User: A cysteine sits in a loop just past a helix of my target, ribonuclease VapC from Methanoregulaceae. What does this protein want from a 64-residue minibinder?

Target sequence: MMDRSSGKRRKIPIAYLLDTWVWIEYFEGRSQEARQYIEGCEDLCISAITLAEVSQKYASYGVGKVENRIADMLRRSPLIPVDRRIATLAGMLRHREIPGGMADAIILATARLGHHVIVTGDQHFQDIPDVVFIRHT

Starting binder: DDDDYFTDAERAAFKEVVAEANRAGRRVRPRRFGRALLKGVRASGGPLSPEELRRLARRELRRL

Predicted complex (target, then binder):
Amino acid sequence: MMDRSSGKRRKIPIAYLLDTWVWIEYFEGRSQEARQYIEGCEDLCISAITLAEVSQKYASYGVGKVENRIADMLRRSPLIPVDRRIATLAGMLRHREIPGGMADAIILATARLGHHVIVTGDQHFQDIPDVVFIRHT
Amino acid sequence: DDDDYFTDAERAAFKEVVAEANRAGRRVRPRRFGRALLKGVRASGGPLSPEELRRLARRELRRL
Repeated sequence: MMDRSSGKRRKIPIAYLLDTWVWIEYFEGRSQEARQYIEGCEDLCISAITLAEVSQKYASYGVGKVENRIADMLRRSPLIPVDRRIATLAGMLRHREIPGGMADAIILATARLGHHVIVTGDQHFQDIPDVVFIRHT
Repeated sequence: DDDDYFTDAERAAFKEVVAEANRAGRRVRPRRFGRALLKGVRASGGPLSPEELRRLARRELRRL
């Protein structure tokens, strides 16, 4: 019998880290599950890399649209910067574990260091522990 | 603290039940739910199957 004080144990999740996919699907009205997390759950957090990606996604609509999207996100969720520990771990994770780009690796590093559960529809996370997958609805 | 850690099986049940609850429109607070689940596991006294863990997790979530 495995002792609960030993073996493969990880800290329970503290917050939902909503990735860029979730925010874009929410803004576009394409996912009821994204809406439920963003409007219905507490204990959310956002990586600074997600602000960059949302800004990029809406840049062609003008600075006013970008600012409105960012303000909405920050009203709902505290921001986690990409500090030295997150950046370093992200590079190592991209090398070893995650097939996505650097942004996905930064999300994963942020979640691991802060003990958050990632919420995403991005298939790059399908084999990663501590991820909640959601889909279009 | 020691009460804040999952085994792999407990984490799987947590993840599945959180997703299930959110699809049903339930609010879930990850830390509070995780602590409730661990408390229930300790009260059970022995190893739980994946199905038993999911049932326990659903019960604990309903109490919150």

Advisor: The structures here are computed, not measured, so every effect on binding is a prediction too. Each design makes substitutions in the template, meaning the best binder so far.

User: What happens on changing lysine 15 to aspartate?

Advisor: Binder Lys15 lies in the first helix, and its contacts are unknown because the starting binder cannot be placed reliably. The substitution is predicted to improve binding and enters the template. Asp15 rests against target Asp130 and Val132. Neighboring aspartates should repel, so these contacts do not explain the gain.

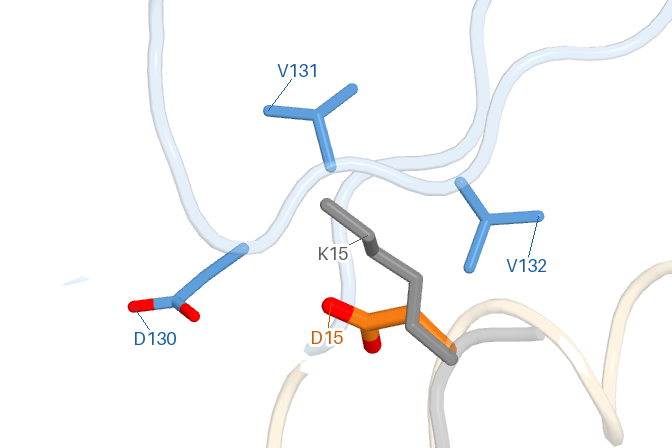
Lysine 15 to aspartate, with the old side chain gray, the new one orange, and target Asp130, Val131 and Val132 blue. Only one of the repeated predictions is pictured each time, with dashes for its possible hydrogen bonds; the discussion ignores those that don't recur across predictions.

User: And phenylalanine 6 to leucine?

Advisor: Binder Phe6, in a loop, lies against target Ile12 and Pro13 and shares a backbone hydrogen bond with target Arg10. Predicted affinity decreases. The design has no dependable placement, perhaps because leucine cannot match the ring's broad nonpolar surface.

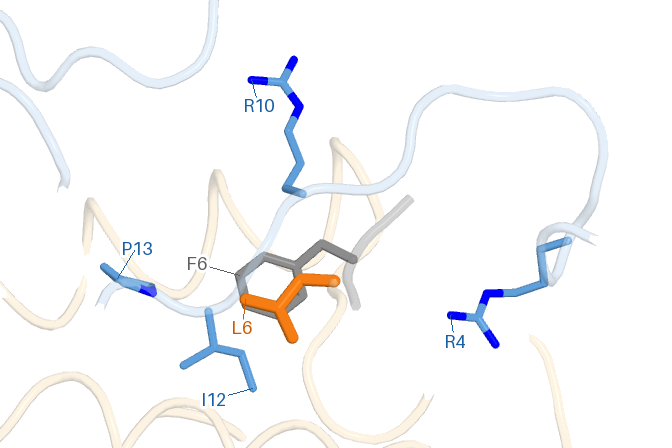
Phenylalanine 6 to leucine, with target Arg10, Ile12 and Pro13.

User: What about valine 41 to isoleucine?

Advisor: Binder Val41, in the second helix, only grazes target Arg4. This design is a far poorer predicted binder, and its position on the target becomes uncertain. So faint a contact does not account for the cost of one extra carbon.

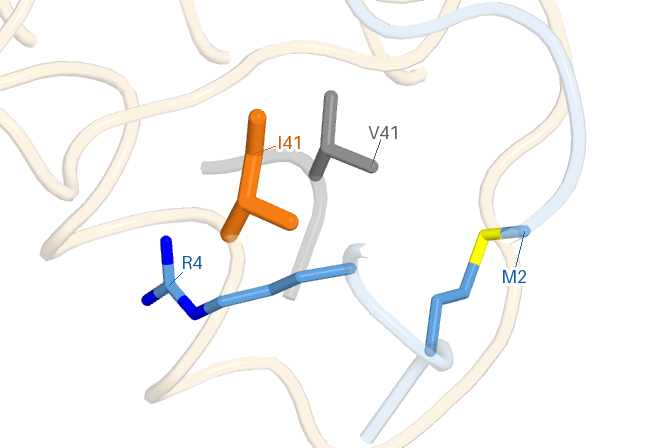
Valine 41 to isoleucine, with target Met2 and Arg4.

User: How does proline 30 to alanine fare?

Advisor: From the second helix, binder Pro30 nestles against target Pro13, Ile14, Ala15 and Tyr16. The substitution is computed to be strongly unfavorable, with no clear bound arrangement. Proline's ring probably supplies both a close fit and a backbone constraint that alanine lacks.

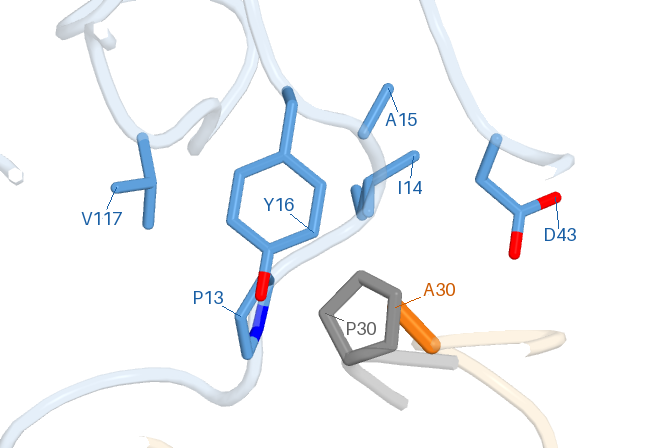
Proline 30 to alanine, with target Pro13, Ile14, Ala15 and Tyr16.

User: Suppose arginine 23 to valine comes with leucine 48 to methionine?

Advisor: Binder Arg23, in the first helix, touches target Glu33 near the similarly charged target Arg135. The binder's loop residue Leu48 has no consistent partner. Together the substitutions are predicted to impair binding severely. The interface is unresolved, and their effects cannot be separated.

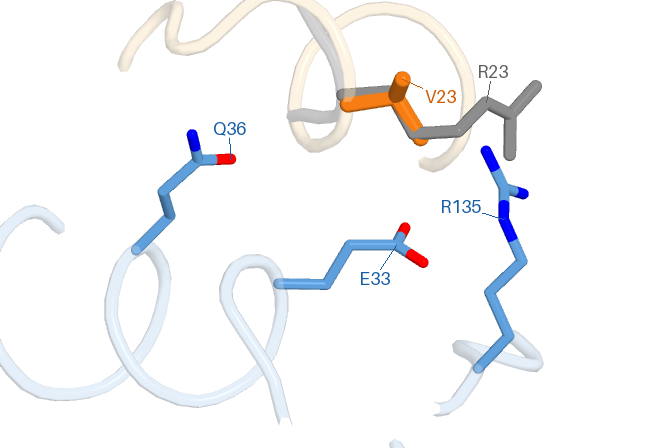
Arginine 23 to valine, overlaid on the template's pose, with target Glu33, Gln36 and Arg135.

User: What of phenylalanine 6 to leucine plus alanine 19 to arginine?

Advisor: Binder Phe6 meets target Arg10, Ile12 and Pro13, while Ala19 in the binder's first helix brushes target Tyr37 and Val132. The result is a poorer predicted binder, with no trustworthy placement. Leu6 also loses on its own, and Arg19 evidently does not rescue it.

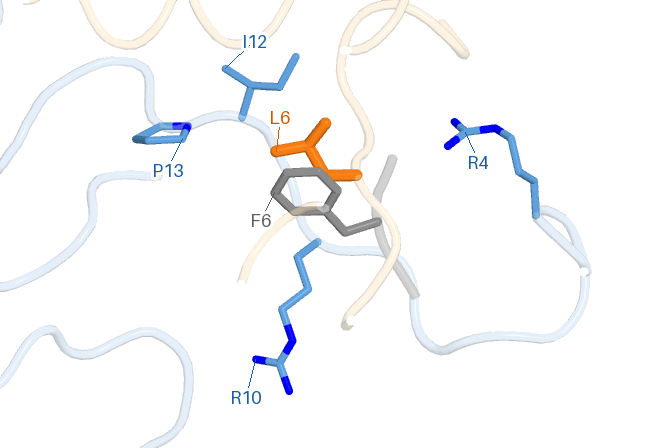
Phenylalanine 6 to leucine, with target Arg4, Arg10, Ile12 and Pro13.

User: And arginine 11 to isoleucine with arginine 23 to glutamate?

Advisor: Binder Arg11, in the first helix, touches target Pro13 and holds target Asp130 through a salt bridge and a hydrogen bond to its backbone. Binder Arg23 lies by target Glu33 and Arg135. Predicted affinity decreases sharply, and no reliable complex emerges. Altered charge pairing may contribute, but neither substitution is isolated.

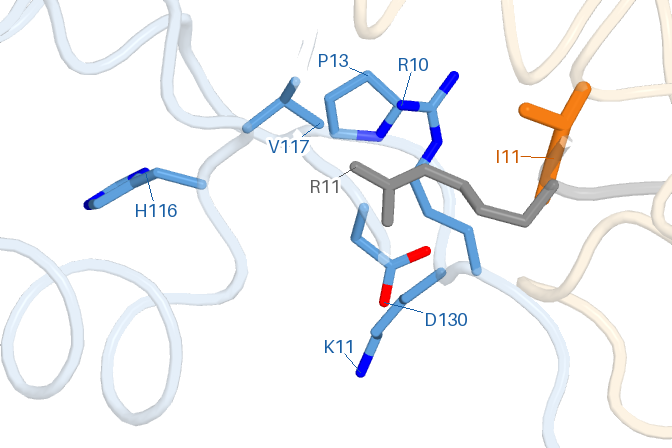
Arginine 11 to isoleucine, with target Pro13, Val117 and Asp130.

User: How about arginine 11 to glutamine with proline 30 to phenylalanine?

Advisor: Binder Arg11 pairs with target Asp130, and binder Pro30 fits against target Pro13 through Tyr16. The combination is predicted to diminish binding. Its contacts are uncertain, and either the missing charge or the bulky new ring could be responsible.

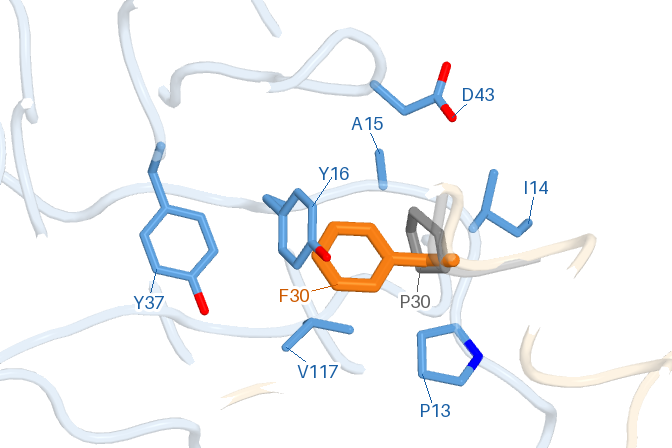
Proline 30 to phenylalanine, overlaid on the template's pose, with target Pro13, Ile14, Ala15 and Tyr16.

User: What does tyrosine 5 to asparagine do?

Advisor: Tyr5, in the binder's opening loop, lies along target Arg9, Arg10 and Lys11. Replacing it is computed to be highly unfavorable and leaves the binding mode undefined. An aromatic ring can cover the long carbon stems of arginine and lysine, which the small, polar asparagine probably cannot.

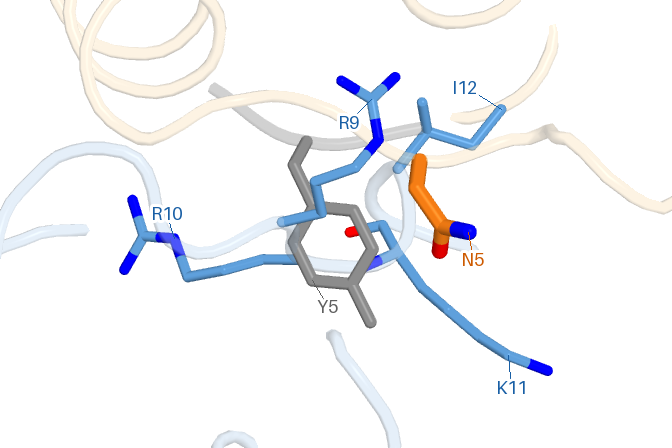
Tyrosine 5 to asparagine, with target Arg9, Arg10 and Lys11.

User: And arginine 42 to glutamate?

Advisor: Binder Arg42, in the second helix, makes no lasting contact with the target. The charge reversal is predicted to impair binding greatly. The design cannot be positioned with confidence, and direct contacts offer no explanation.

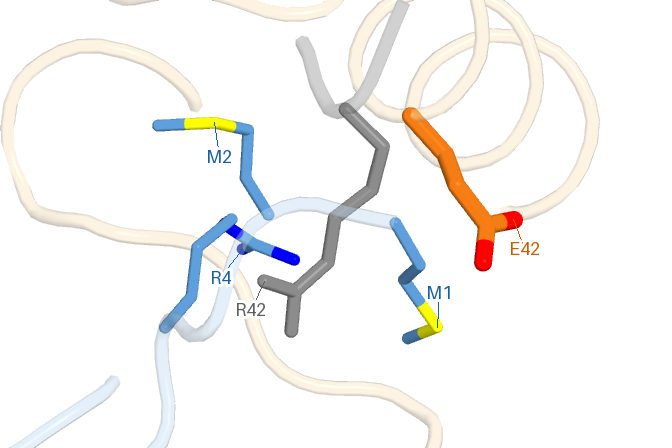
Arginine 42 to glutamate, with target Met1, Met2 and Arg4.

User: What if glutamate 10 to glutamine accompanies valine 41 to isoleucine?

Advisor: Binder Glu10, in the first helix, forms a salt bridge with target Arg4, which binder Val41 skims. This is a much poorer predicted binder, without a settled interface. Ile41 alone is already costly on this template, so the part played by Gln10 is unclear.

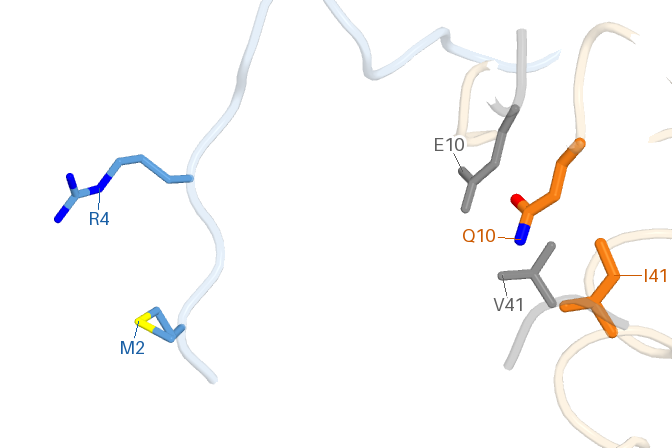
Glutamate 10 to glutamine and valine 41 to isoleucine, with target Met2 and Arg4.

User: How does asparagine 22 to leucine turn out?

Advisor: Binder Asn22, in the first helix, leans on target Tyr37. The substitution is predicted to boost binding greatly, and it joins Asp15 in the template. Leu22 spans target Gln36, Tyr37, Gly40 and Cys41, where a nonpolar side chain likely suits the ring and helix end better than an amide does.

Elsewhere, binder Arg27 and Val28 gain hydrogen bonds to the backbones of target Glu39 and Gly40, respectively. Binder Arg11 reaches target Val117 but loses its bond to the target Asp130 backbone. Binder Phe6 leaves target Pro13, and binder Asp15 is no longer close to target Asp130.

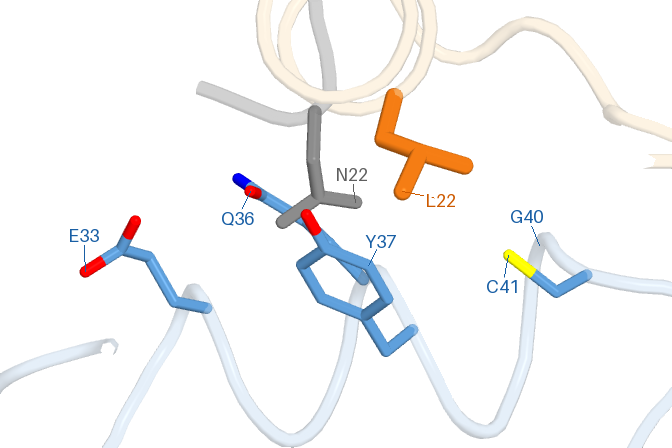
Asparagine 22 to leucine, with target Gln36, Tyr37, Gly40 and Cys41.

User: What does valine 41 to isoleucine do on this template?

Advisor: Binder Val41 now has no regular target partner. Predicted affinity is essentially unchanged, so valine stays. Isoleucine finds no partner either, and its earlier cost may reflect a more fragile template.

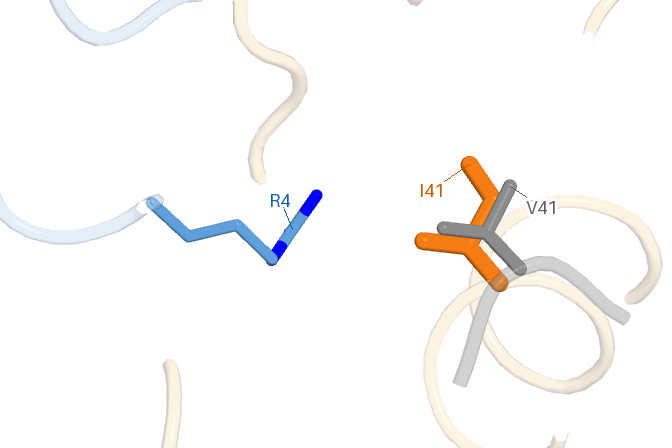
Valine 41 to isoleucine, with target Arg4.

User: And phenylalanine 14 to methionine with arginine 31 to tyrosine?

Advisor: Binder Phe14, in the first helix, touches target Pro13. Binder Arg31, in the second, touches target Ile14 and hydrogen bonds through its backbone to target Asp43. The pair is computed to be about neutral and is not kept. Those contacts survive, and Tyr31 adds target Ile12, suggesting that both positions accept other large side chains.

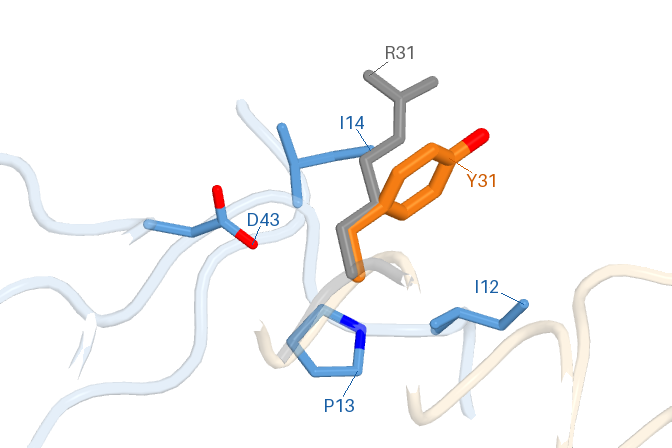
Arginine 31 to tyrosine, with target Ile12, Ile14 and Asp43.

User: What about arginine 11 to alanine plus valine 18 to isoleucine?

Advisor: Binder Arg11 bridges to target Asp130 and touches target Val117, but also presses against the positive target Arg10. Binder Val18, on the same helix, contacts target Tyr16. Predicted affinity increases, and both substitutions enter the template.

Ala11 just reaches target Arg10, and Ile18 lightly meets target Tyr16 and Tyr37. Target Arg10 switches its salt bridge from binder Asp8 to Asp15, while binder Asp4 gains target Lys11 and binder Pro30 gains target Cys41. Relief of charge repulsion is plausible, though neither substitution can take the credit alone.

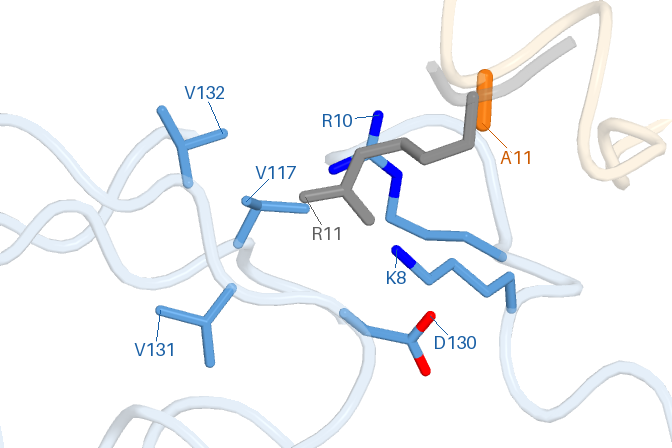
Arginine 11 to alanine, with target Arg10, Val117 and Asp130.

User: How does leucine 22 to phenylalanine compare?

Advisor: Binder Leu22 sits among target Gln36, Tyr37, Gly40 and Cys41. The substitution is predicted to diminish binding steeply, so leucine stays. Phe22 meets the same residues, and binder Ala11 settles against target Arg10. Since the partners persist, the likely problem is shape, with a rigid ring fitting less well than a branched chain.

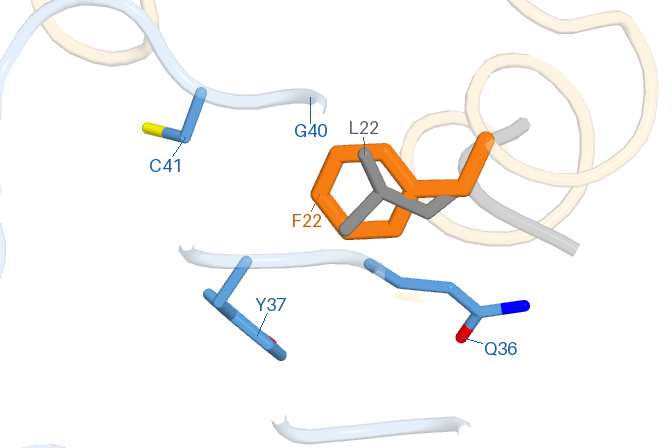
Leucine 22 to phenylalanine, with target Gln36, Tyr37, Gly40 and Cys41.

User: And aspartate 15 to glycine?

Advisor: Binder Asp15 forms a salt bridge with target Arg10. The design is a comparable predicted binder, and the template stands. Gly15 has no persistent contact, but binder Asp8 takes over the bridge and binder Ala11 closes on target Arg10, which may compensate. Binder Asp4 loses target Lys11, and binder Leu22 loses target Cys41.

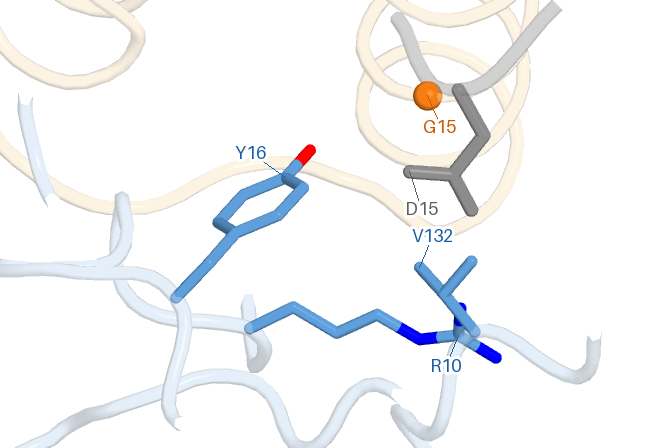
Aspartate 15 to glycine, with target Arg10, Tyr16 and Val132.

User: What comes of aspartate 4 to glutamate?

Advisor: Asp4, in the binder's opening loop, touches target Lys11 and pairs its backbone with that of target Ile12. Predicted affinity hardly moves, and aspartate remains. Glu4 gives up the Lys11 contact but keeps the hydrogen bond, so the backbone may matter more here.

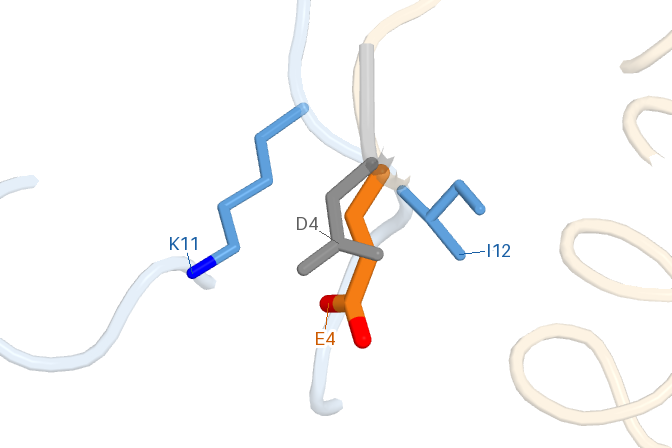
Aspartate 4 to glutamate, with target Lys11 and Ile12.

User: Which design is best overall?

Advisor: It carries arginine 11 to alanine, lysine 15 to aspartate, valine 18 to isoleucine and asparagine 22 to leucine. It is a far better predicted binder than the start, with a confidently modeled interface.

Final binder: DDDDYFTDAEAAAFDEVIAEALRAGRRVRPRRFGRALLKGVRASGGPLSPEELRRLARRELRRL

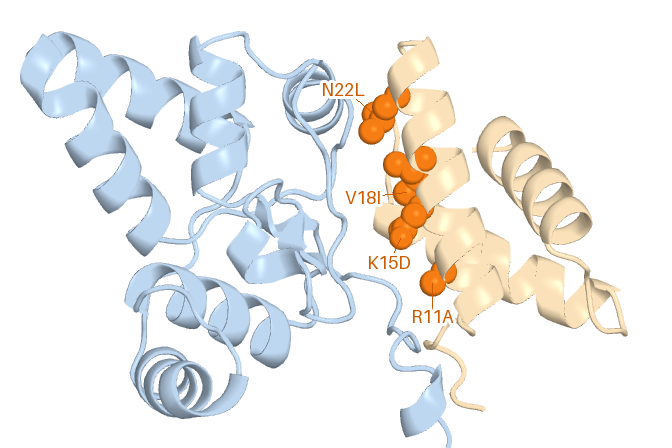
The final complex, with the target pale blue, the binder pale orange, and side chains that differ from the start as orange spheres.

User: So what does this target want?

Advisor: The predictions favor a medium-sized aliphatic side chain, leucine, at binder position 22, against target Gln36, Tyr37, Gly40 and Cys41. They also favor proline at binder position 30, against target Tyr16, Cys41 and Asp43. Nearby, binder Val28 bonds to the backbones of target Gly40 and Glu42, binder Arg29 pairs with target Glu42, and the backbone of binder Arg31 holds target Asp43.

Along the target loop from Arg10 to Ile14, the predictions favor aromatic rings at binder positions 5 and 6, backbone hydrogen bonds from positions 4 and 6, and sizable side chains at 14, 31 and 38, although 38 is untested. Target Arg10 appears best served by an acidic partner, at binder position 15 or 8, with no positive charge crowding it.

The substitutions to avoid, by these predictions, are those that remove the rings at binder positions 5 and 6, replace binder Pro30, or put a small amide or a bulky aromatic ring at position 22.